How does a small antibody domain hold a surface that offers aromatic rings, positive charge and exposed loop backbone all at once? That is the problem posed by TPD1 protein homolog 1-like, from Myrtoideae. The site combines the rings of W63, F64 and Y80 with the cationic side chains of R68 and R77, and a loop from G62 to V70 runs through it. A binder has to cover the rings, live with the arginines and satisfy the polar backbone. The binder here is a nanobody, a single domain that reaches its target mainly through three loops, CDR1, CDR2 and CDR3. Every structure and every binding outcome below is computed from modelled complexes; none is measured.

The target sequence is MAVFSHRRLVLHGSSSECTNRDISISQSRDSSSSGIPQFIVQIVNTCAAPRCSPSGIHLHCGWFASARVVNPRRFKRLSYDDCLVNGGEALNPSQIVRFTYSNSFMYPLVFKYAKFC

The starting nanobody, which serves as the first reference, is QVQLVESGGGLVQAGGSLRLSCAASGRTDSIIIYGWFRQAPGKEREFVAAIDWSGGKIYYADSVKGRFTISRDNAKNTVYLQMNSLKPEDTAVYYCAALVSLPDRNGGLIQIVYWGQGTQVTVSS

Folding the sequences together gives this model.
């Protein structure tokens, strides 16, 4: 069995399959903002498999709210802890979904589920 | 605008029960989620329970599942939190919250959270 201490080698099923670990969610504070803090969210499919584009991507978004409009085609609340990414459309390899929101603090956004290949 | 007024807080012995009420007024037709949060001294505000307007879908924090029940009376625009089997760890200021969804001029949605002023719950040993 390969040891997970080395980032180049992962032994969990086929390397051609995409999993939730291939949906990268990152946030950073927009340093150019004044007033209410703004945060930039990027969601990226890092899967190497050329035919696997996860769709119907949902995040745990808790009580997410924004004083600034967030484009619902990019990120949309469906219910309390359920937010839809990219309008449910497939997220192609290396495609970036980016949006900005405004709040007093950074909201945790964590992968919930998606339809994989 | 939405105004939220909590009531029902107080002092209770461990194992006891309290029922919190939150009366909503103003533009209540814009509310899409009601919730209860709590904040103990020196801690961050934490989620307790929420109820969606559309289907009555209900959510609880793991720490309160089986002990707390959220409900609503749509005719009174009131949300309740029934708290049973209270523990000293439940001691906090409890806040009612309403998540409101409003369209902006460009067809997007702004989501604003309105908070009540809070009601103190103290659970003694």
């Amino acid at each position: 069995m390969a040891v997970f201490s080395h980032r180049r080698l992962v032994l969990h099923g086929s390397s051609s399959e995409c999993t939730n670990r291939d949906i990268s969610i990152s946030q950073s504070r927009d340093s150019s903002s004044s007033g209410i803090p703004q945060f930039i969210v990027q969601i990226v499919n890092t899967c190497a498999a050329p035919r696997c584009s996860p769709s119907g991507i949902h995040l745990h978004c808790g009580w997410f709210a924004s004083a600034r409009v967030v484009n619902p085609r990019r990120f949309k609340r469906l219910s309390y802890d359920d937010c839809l990414v990219n309008g449910g459309e497939a997220l192609n390899p290396s495609q970036i979904v980016r949006f900005t929101y405004s709040n007093s603090f950074m909201y945790p956004l964590v992968f919930k589920y998606a339809k994989f290949c | 605008q939405v105004q939220l007024v909590e009531s029902g807080g107080g002092l209770v012995q461990a194992g006891g029960s309290l029922r919190l009420s939150c009366a909503a007024s103003g533009r209540t037709d814009s509310i899409i989620i009601y919730g209860w949060f709590r904040q103990a001294p020196g801690k961050e505000r934490e989620f307790v329970a929420a109820i969606d307007w559309s289907g009555g879908k209900i959510y609880y924090a793991d720490s309160v599942k089986g002990r707390f029940t959220i409900s609503r009376d749509n005719a009174k625009n009131t949300v309740y939190l029934q708290m049973n089997s209270l523990k000293p760890e439940d001691t906090a200021v409890y806040y009612c919250a309403a998540l409101v969804s409003l369209p902006d001029r460009n067809g997007g949605l702004i989501q604003i959270v309105y908070w009540g002023q809070g009601t103190q719950v103290t659970v003694s040993s």

Binder residues are numbered sequentially along the chain, not by an antibody scheme. In the reference, CDR1, CDR2 and CDR3 all contribute contacts, and framework residues F37 and F47 add packing on the target's W63 and Y80.

Position 33 lies in CDR1, where the binder's isoleucine packs on the target's W63, R77 and Y80. How would you rate I33R as a modification to binding? Harmful, most likely, and by a large margin in the prediction, so the reference stays. The model finds no placement of R33 it can trust, so its new contacts are unknown. A plausible reason is that a long, charged side chain replaces a greasy one beside two aromatic rings.

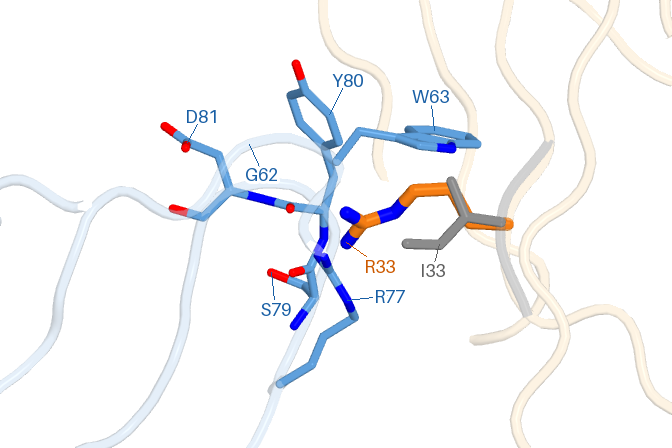
I33R with target residues G62, W63, R77, S79, Y80 and D81, the old side chain in gray, the new one in orange and the target in blue, laid onto the earlier design's pose. These views use one predicted model apiece and draw its polar contacts as dashes; a bond that most other predictions lack is treated as absent in the text.

Suppose there is budget only for mutants that improve binding. Does G35Y+A50I qualify? G35, in CDR1, makes only marginal contact with the target's W63, while A50, in CDR2, packs on Y80. It doesn't qualify; predicted binding drops sharply, and the reference is kept. Neither new side chain settles into a reliable position. Both mutations add bulk next to target rings, which probably causes crowding, but the pair cannot show which one matters.

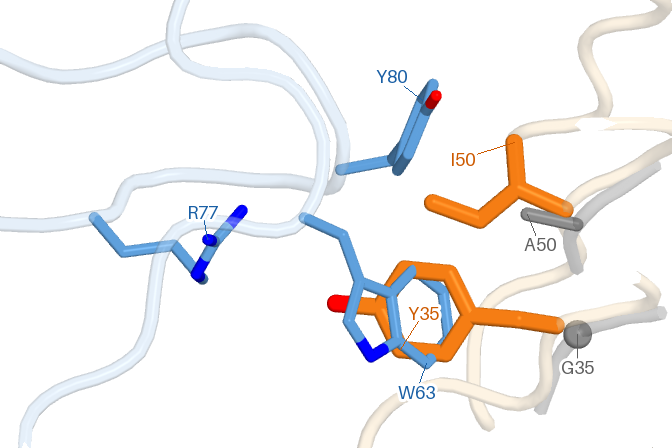
G35Y and A50I with target residues W63, R77 and Y80, laid onto the earlier design's pose.

D52, in CDR2, packs on the target's S79, and its side chain hydrogen-bonds to the backbone of Y80. Is the D52T mutant an improvement or a regression over the reference? A regression, and a large one by prediction, so D52 remains. The pose of T52 is too uncertain to read. Threonine is shorter and carries no charge, so it may fail to replace the aspartate's polar contact.

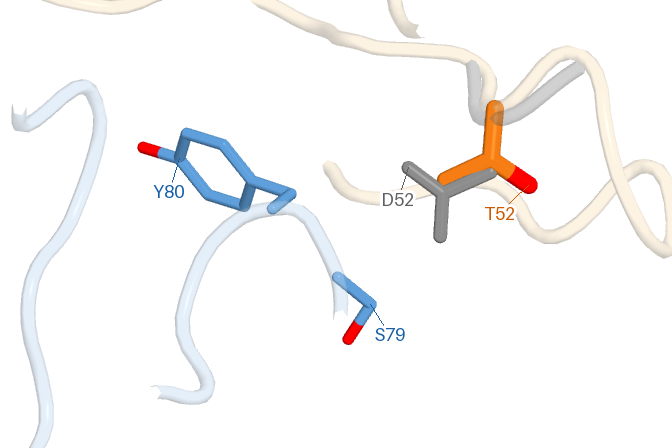
D52T with target residues S79 and Y80, laid onto the earlier design's pose.

Now take two mutations in different loops, W53R+L109P. W53, in CDR2, has no lasting contact with the target, and L109, in CDR3, only grazes V69 and V70. Does binding survive intact? Yes, intact: the prediction is about level, and the reference does not change. R53 still has no stable target contact, and P109 grazes V69 alone. With so little contact to lose at either position, a flat result is unsurprising.

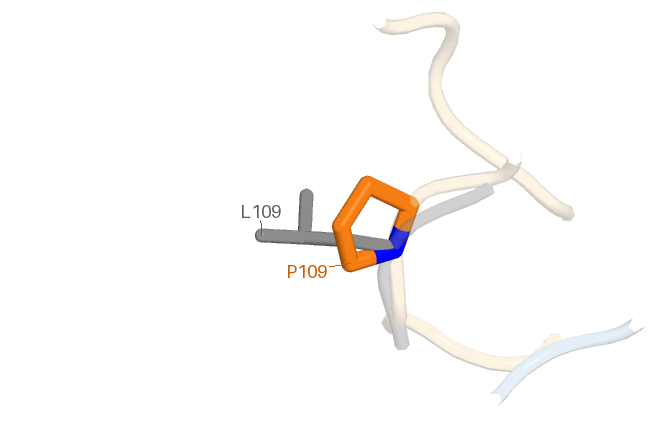
L109P, with no target residue close enough to be drawn.

Return to position 33, this time together with position 52. In I33N+D52H, the isoleucine that packs on W63, R77 and Y80 becomes a polar amide, and the aspartate that touches S79 and hydrogen-bonds to the Y80 backbone becomes histidine. Does this weaken or strengthen binding to the target? It weakens it, with a large predicted loss, and the reference holds. Neither replacement has a dependable modelled pose. The mutant gives up greasy packing and a negative charge together, and either loss could contribute; their shares cannot be separated.

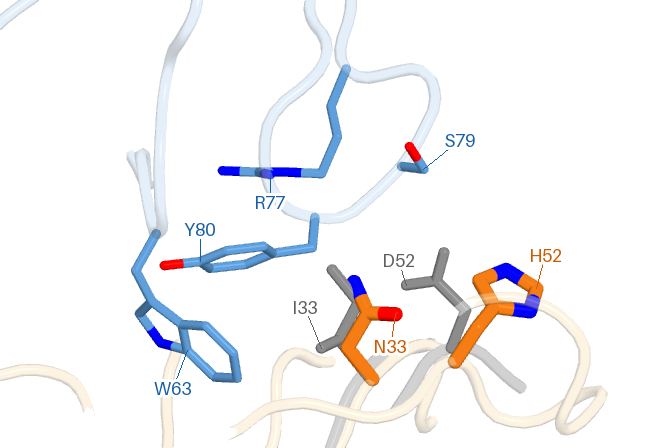
I33N and D52H with target residues W63, R77, S79 and Y80, laid onto the earlier design's pose.

In CDR3, L99 packs on the target's W63 and R77. Does L99Q hurt the binder's binding? Yes, predicted binding is plainly worse, though the drop is not among the largest, and leucine stays. Where Q99 sits cannot be said with confidence. Glutamine is similar in length but polar, so the likely cost is poorer greasy packing against the tryptophan.

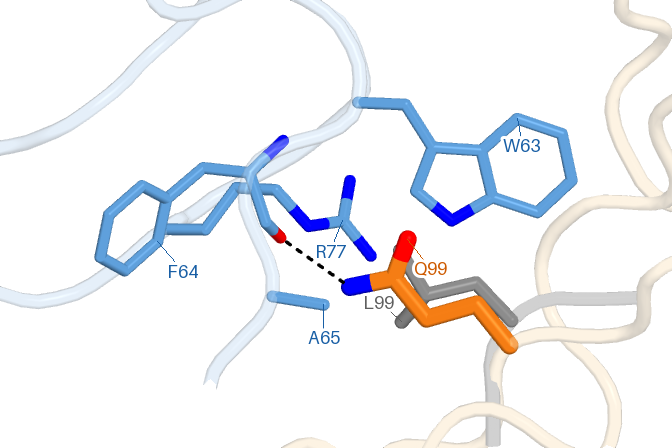
L99Q with target residues W63, F64, A65 and R77.

Y34, in CDR1, makes slight contact with W63, and S101, in CDR3, has no stable contact with the target. How would you rate Y34M+S101E? Beneficial, most likely, with a large predicted gain, so both mutations are carried into a new reference. Yet M34 touches W63 as lightly as the tyrosine did, and E101 still has no lasting partner. The new contacts appear elsewhere in CDR3: I110 now packs on R68, and the Q111 side chain hydrogen-bonds to the backbone of S66. The contacts do not explain how the mutations bring this about, or which of them deserves credit.

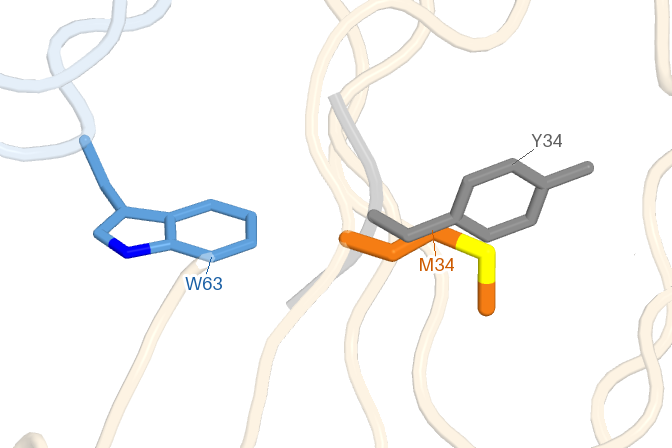
Y34M with target residue W63.

V113, near the end of CDR3, packs on the target's W63. If only improvements are worth making, does V113T qualify? It qualifies; predicted binding goes up by a plain margin, and T113 joins the reference. The threonine keeps the packing on W63 and adds a hydrogen bond to it, while Y59 gains one to S79. Threonine is close to valine in size but has a hydroxyl, which probably lets it add polar contact without giving up the fit.

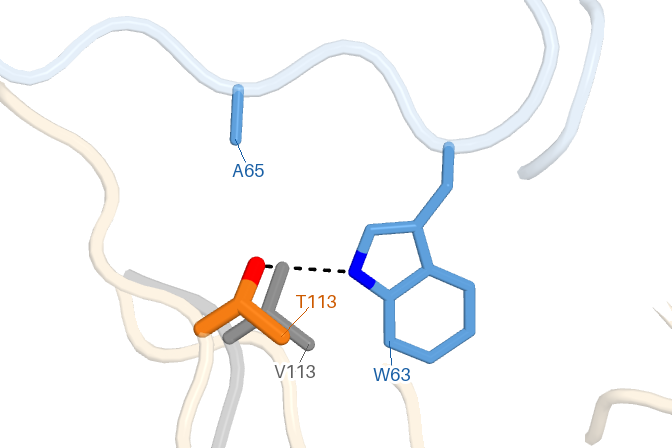
V113T with target residues W63 and A65.

In this updated reference, D52 has only slight contact with S79, and D104, in CDR3, packs on V69. Is the D52W+D104I mutant an improvement or a regression? A regression, with a large predicted loss, so both aspartates stay. No trustworthy pose emerges for either new residue. Both mutations remove a negative charge near a site containing arginines, and the tryptophan also adds much bulk; any of these may matter, and the pair does not isolate a cause.

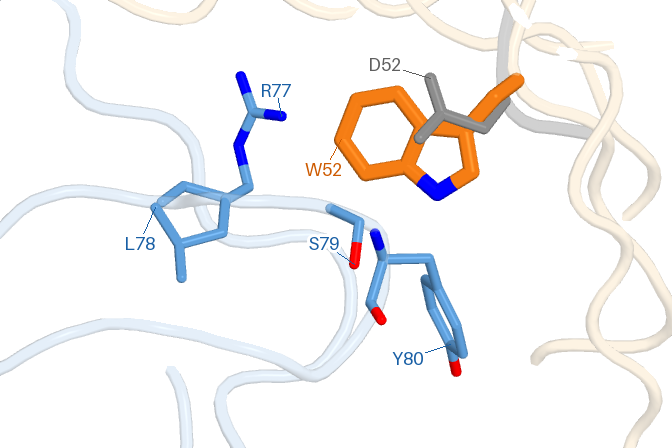
D52W with target residues R77, L78, S79 and Y80, laid onto the earlier design's pose.

A97 sits at the start of CDR3 and packs its small side chain on W63. Does binding survive A97Y intact? No, it weakens, and the predicted loss is large; alanine is retained. The model cannot place Y97 convincingly. Tyrosine is far larger than alanine, so the simplest inference is that there is too little room for it beside the tryptophan.

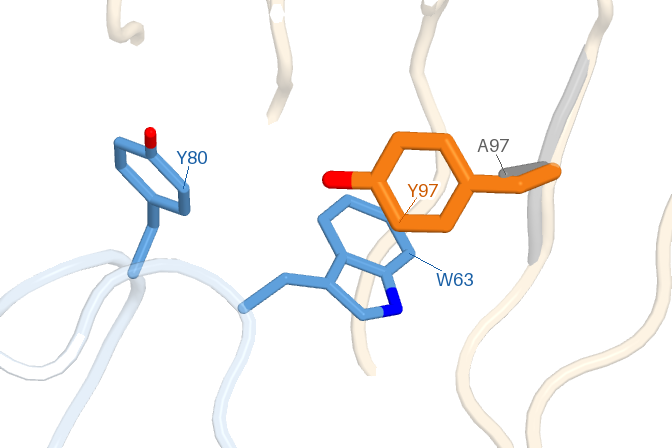
A97Y with target residues W63 and Y80, laid onto the earlier design's pose.

Position 33 again, now with a smaller greasy residue. The reference isoleucine packs on W63, R77 and Y80. Does I33A weaken or strengthen binding? It strengthens it, by a plain margin in the prediction, and A33 enters the reference. The alanine still packs on W63 and Y80 but no longer on R77, which neighbouring I32 now covers. A50 gains packing on W63 and D52 on Y80, while F47 loses its packing on Y80 and Y59 its hydrogen bond to S79. A smaller side chain probably lets the surrounding residues settle closer to the rings.

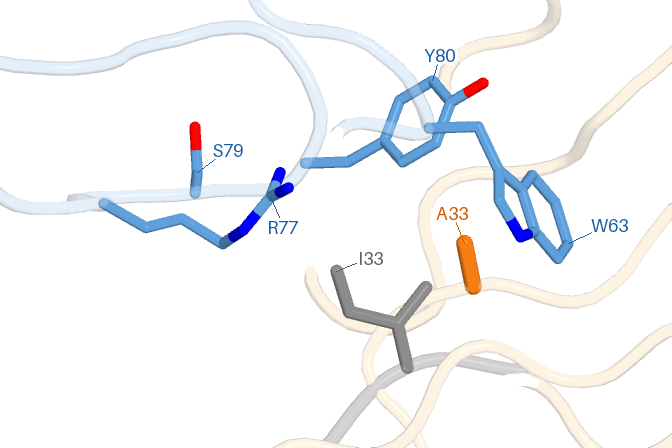
I33A with target residues W63, R77, S79 and Y80.

Q111, in CDR3, packs on A65 and bonds to S66 twice: backbone to backbone, and from its side chain to the S66 backbone. Does Q111S hurt the binder's binding? No, predicted binding is essentially unchanged, and the reference keeps its glutamine. S111 retains all of these contacts. Serine is shorter but still polar, which seems to be enough here.

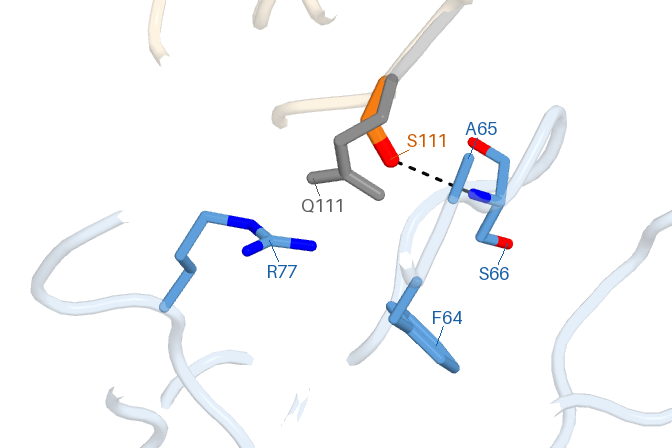
Q111S with target residues F64, A65, S66 and R77.

G35Y can also be tested by itself. As before, the glycine barely meets W63. How would you rate it? Harmful, most likely, with a large predicted loss, so G35 stays. Y35 has no reliable pose. Since this mutation is damaging without A50I, crowding by the bulky tyrosine is a reasonable inference; the effect of A50I alone remains unknown.

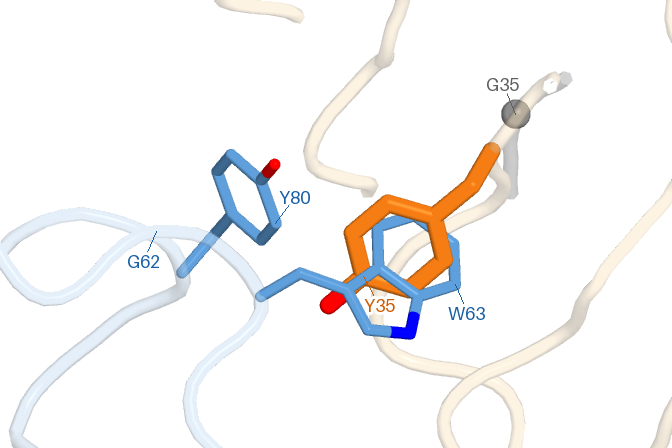
G35Y with target residues G62, W63 and Y80, laid onto the earlier design's pose.

A33 now packs on W63 and Y80. With R77 nearby, a negative charge might look attractive. Does A33E qualify as an improvement? It doesn't; predicted binding goes down by a large amount, and alanine is kept. E33 cannot be positioned with confidence. Arginine also fares badly here, so the sign of the charge is probably not the main issue: a larger, charged side chain appears unsuited to this place beside the rings.

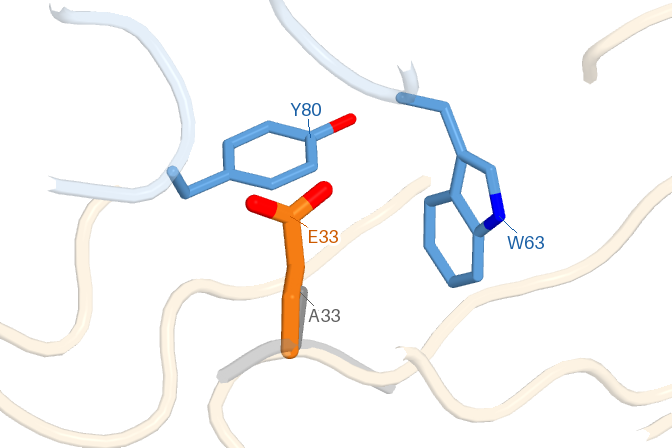
A33E with target residues W63 and Y80, laid onto the earlier design's pose.

Y59, in CDR2, packs on the target's Y80 and D81. Is the Y59I mutant an improvement or a regression? A regression, plain rather than large in the prediction, so the tyrosine stays. I59 packs on the same two residues, but L99 loses its contact with Y80, and the binder's K57 comes close to the target's K112, a pairing of like charges. Losing the aromatic ring may also make the packing on Y80 less favourable.

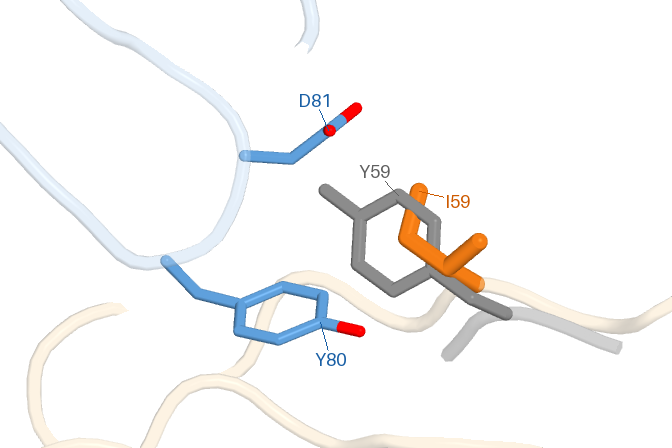
Y59I with target residues Y80 and D81.

The reference that remains is the overall best: the starting nanobody with Y34M+S101E+V113T+I33A, predicted to bind far better than the start. Its sequence is QVQLVESGGGLVQAGGSLRLSCAASGRTDSIIAMGWFRQAPGKEREFVAAIDWSGGKIYYADSVKGRFTISRDNAKNTVYLQMNSLKPEDTAVYYCAALVELPDRNGGLIQITYWGQGTQVTVSS

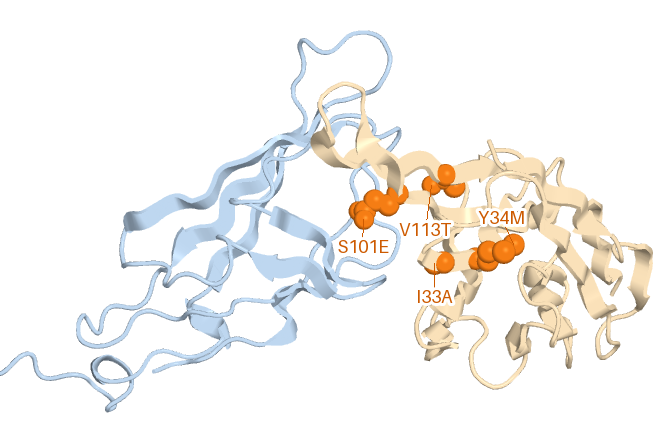
The whole final complex, with the target in pale blue, the binder in pale orange and the side chains that differ from the start as orange spheres.

What does this target want from a binder? The predictions favor a compact, mostly greasy surface over W63 and Y80. Position 33 should be small and nonpolar: alanine is favored over isoleucine, while arginine and glutamate are strongly disfavored. Keep glycine at 35 and alanine at 97, since tyrosine is costly at either. Leucine suits 99 better than glutamine, and tyrosine suits 59 better than isoleucine. At 113, threonine is favored over valine, pairing a hydrogen bond with packing on W63.

Around the rings, polar groups need to be chosen by position. Aspartate is the safe choice at 52: threonine alone is strongly disfavored, while histidine and tryptophan were tried only alongside other mutations. D104 packs on V69, but its replacement was never isolated. At 111, glutamine and serine both hold the S66 backbone and perform alike. I110 adds greasy packing along A67, R68 and V69. M34 and E101 are favored as a pair, with their separate effects unresolved, and W53R+L109P suggests that those two positions matter little. Above all, avoid adding bulk or charge close to W63 and Y80 without evidence that there is room for it.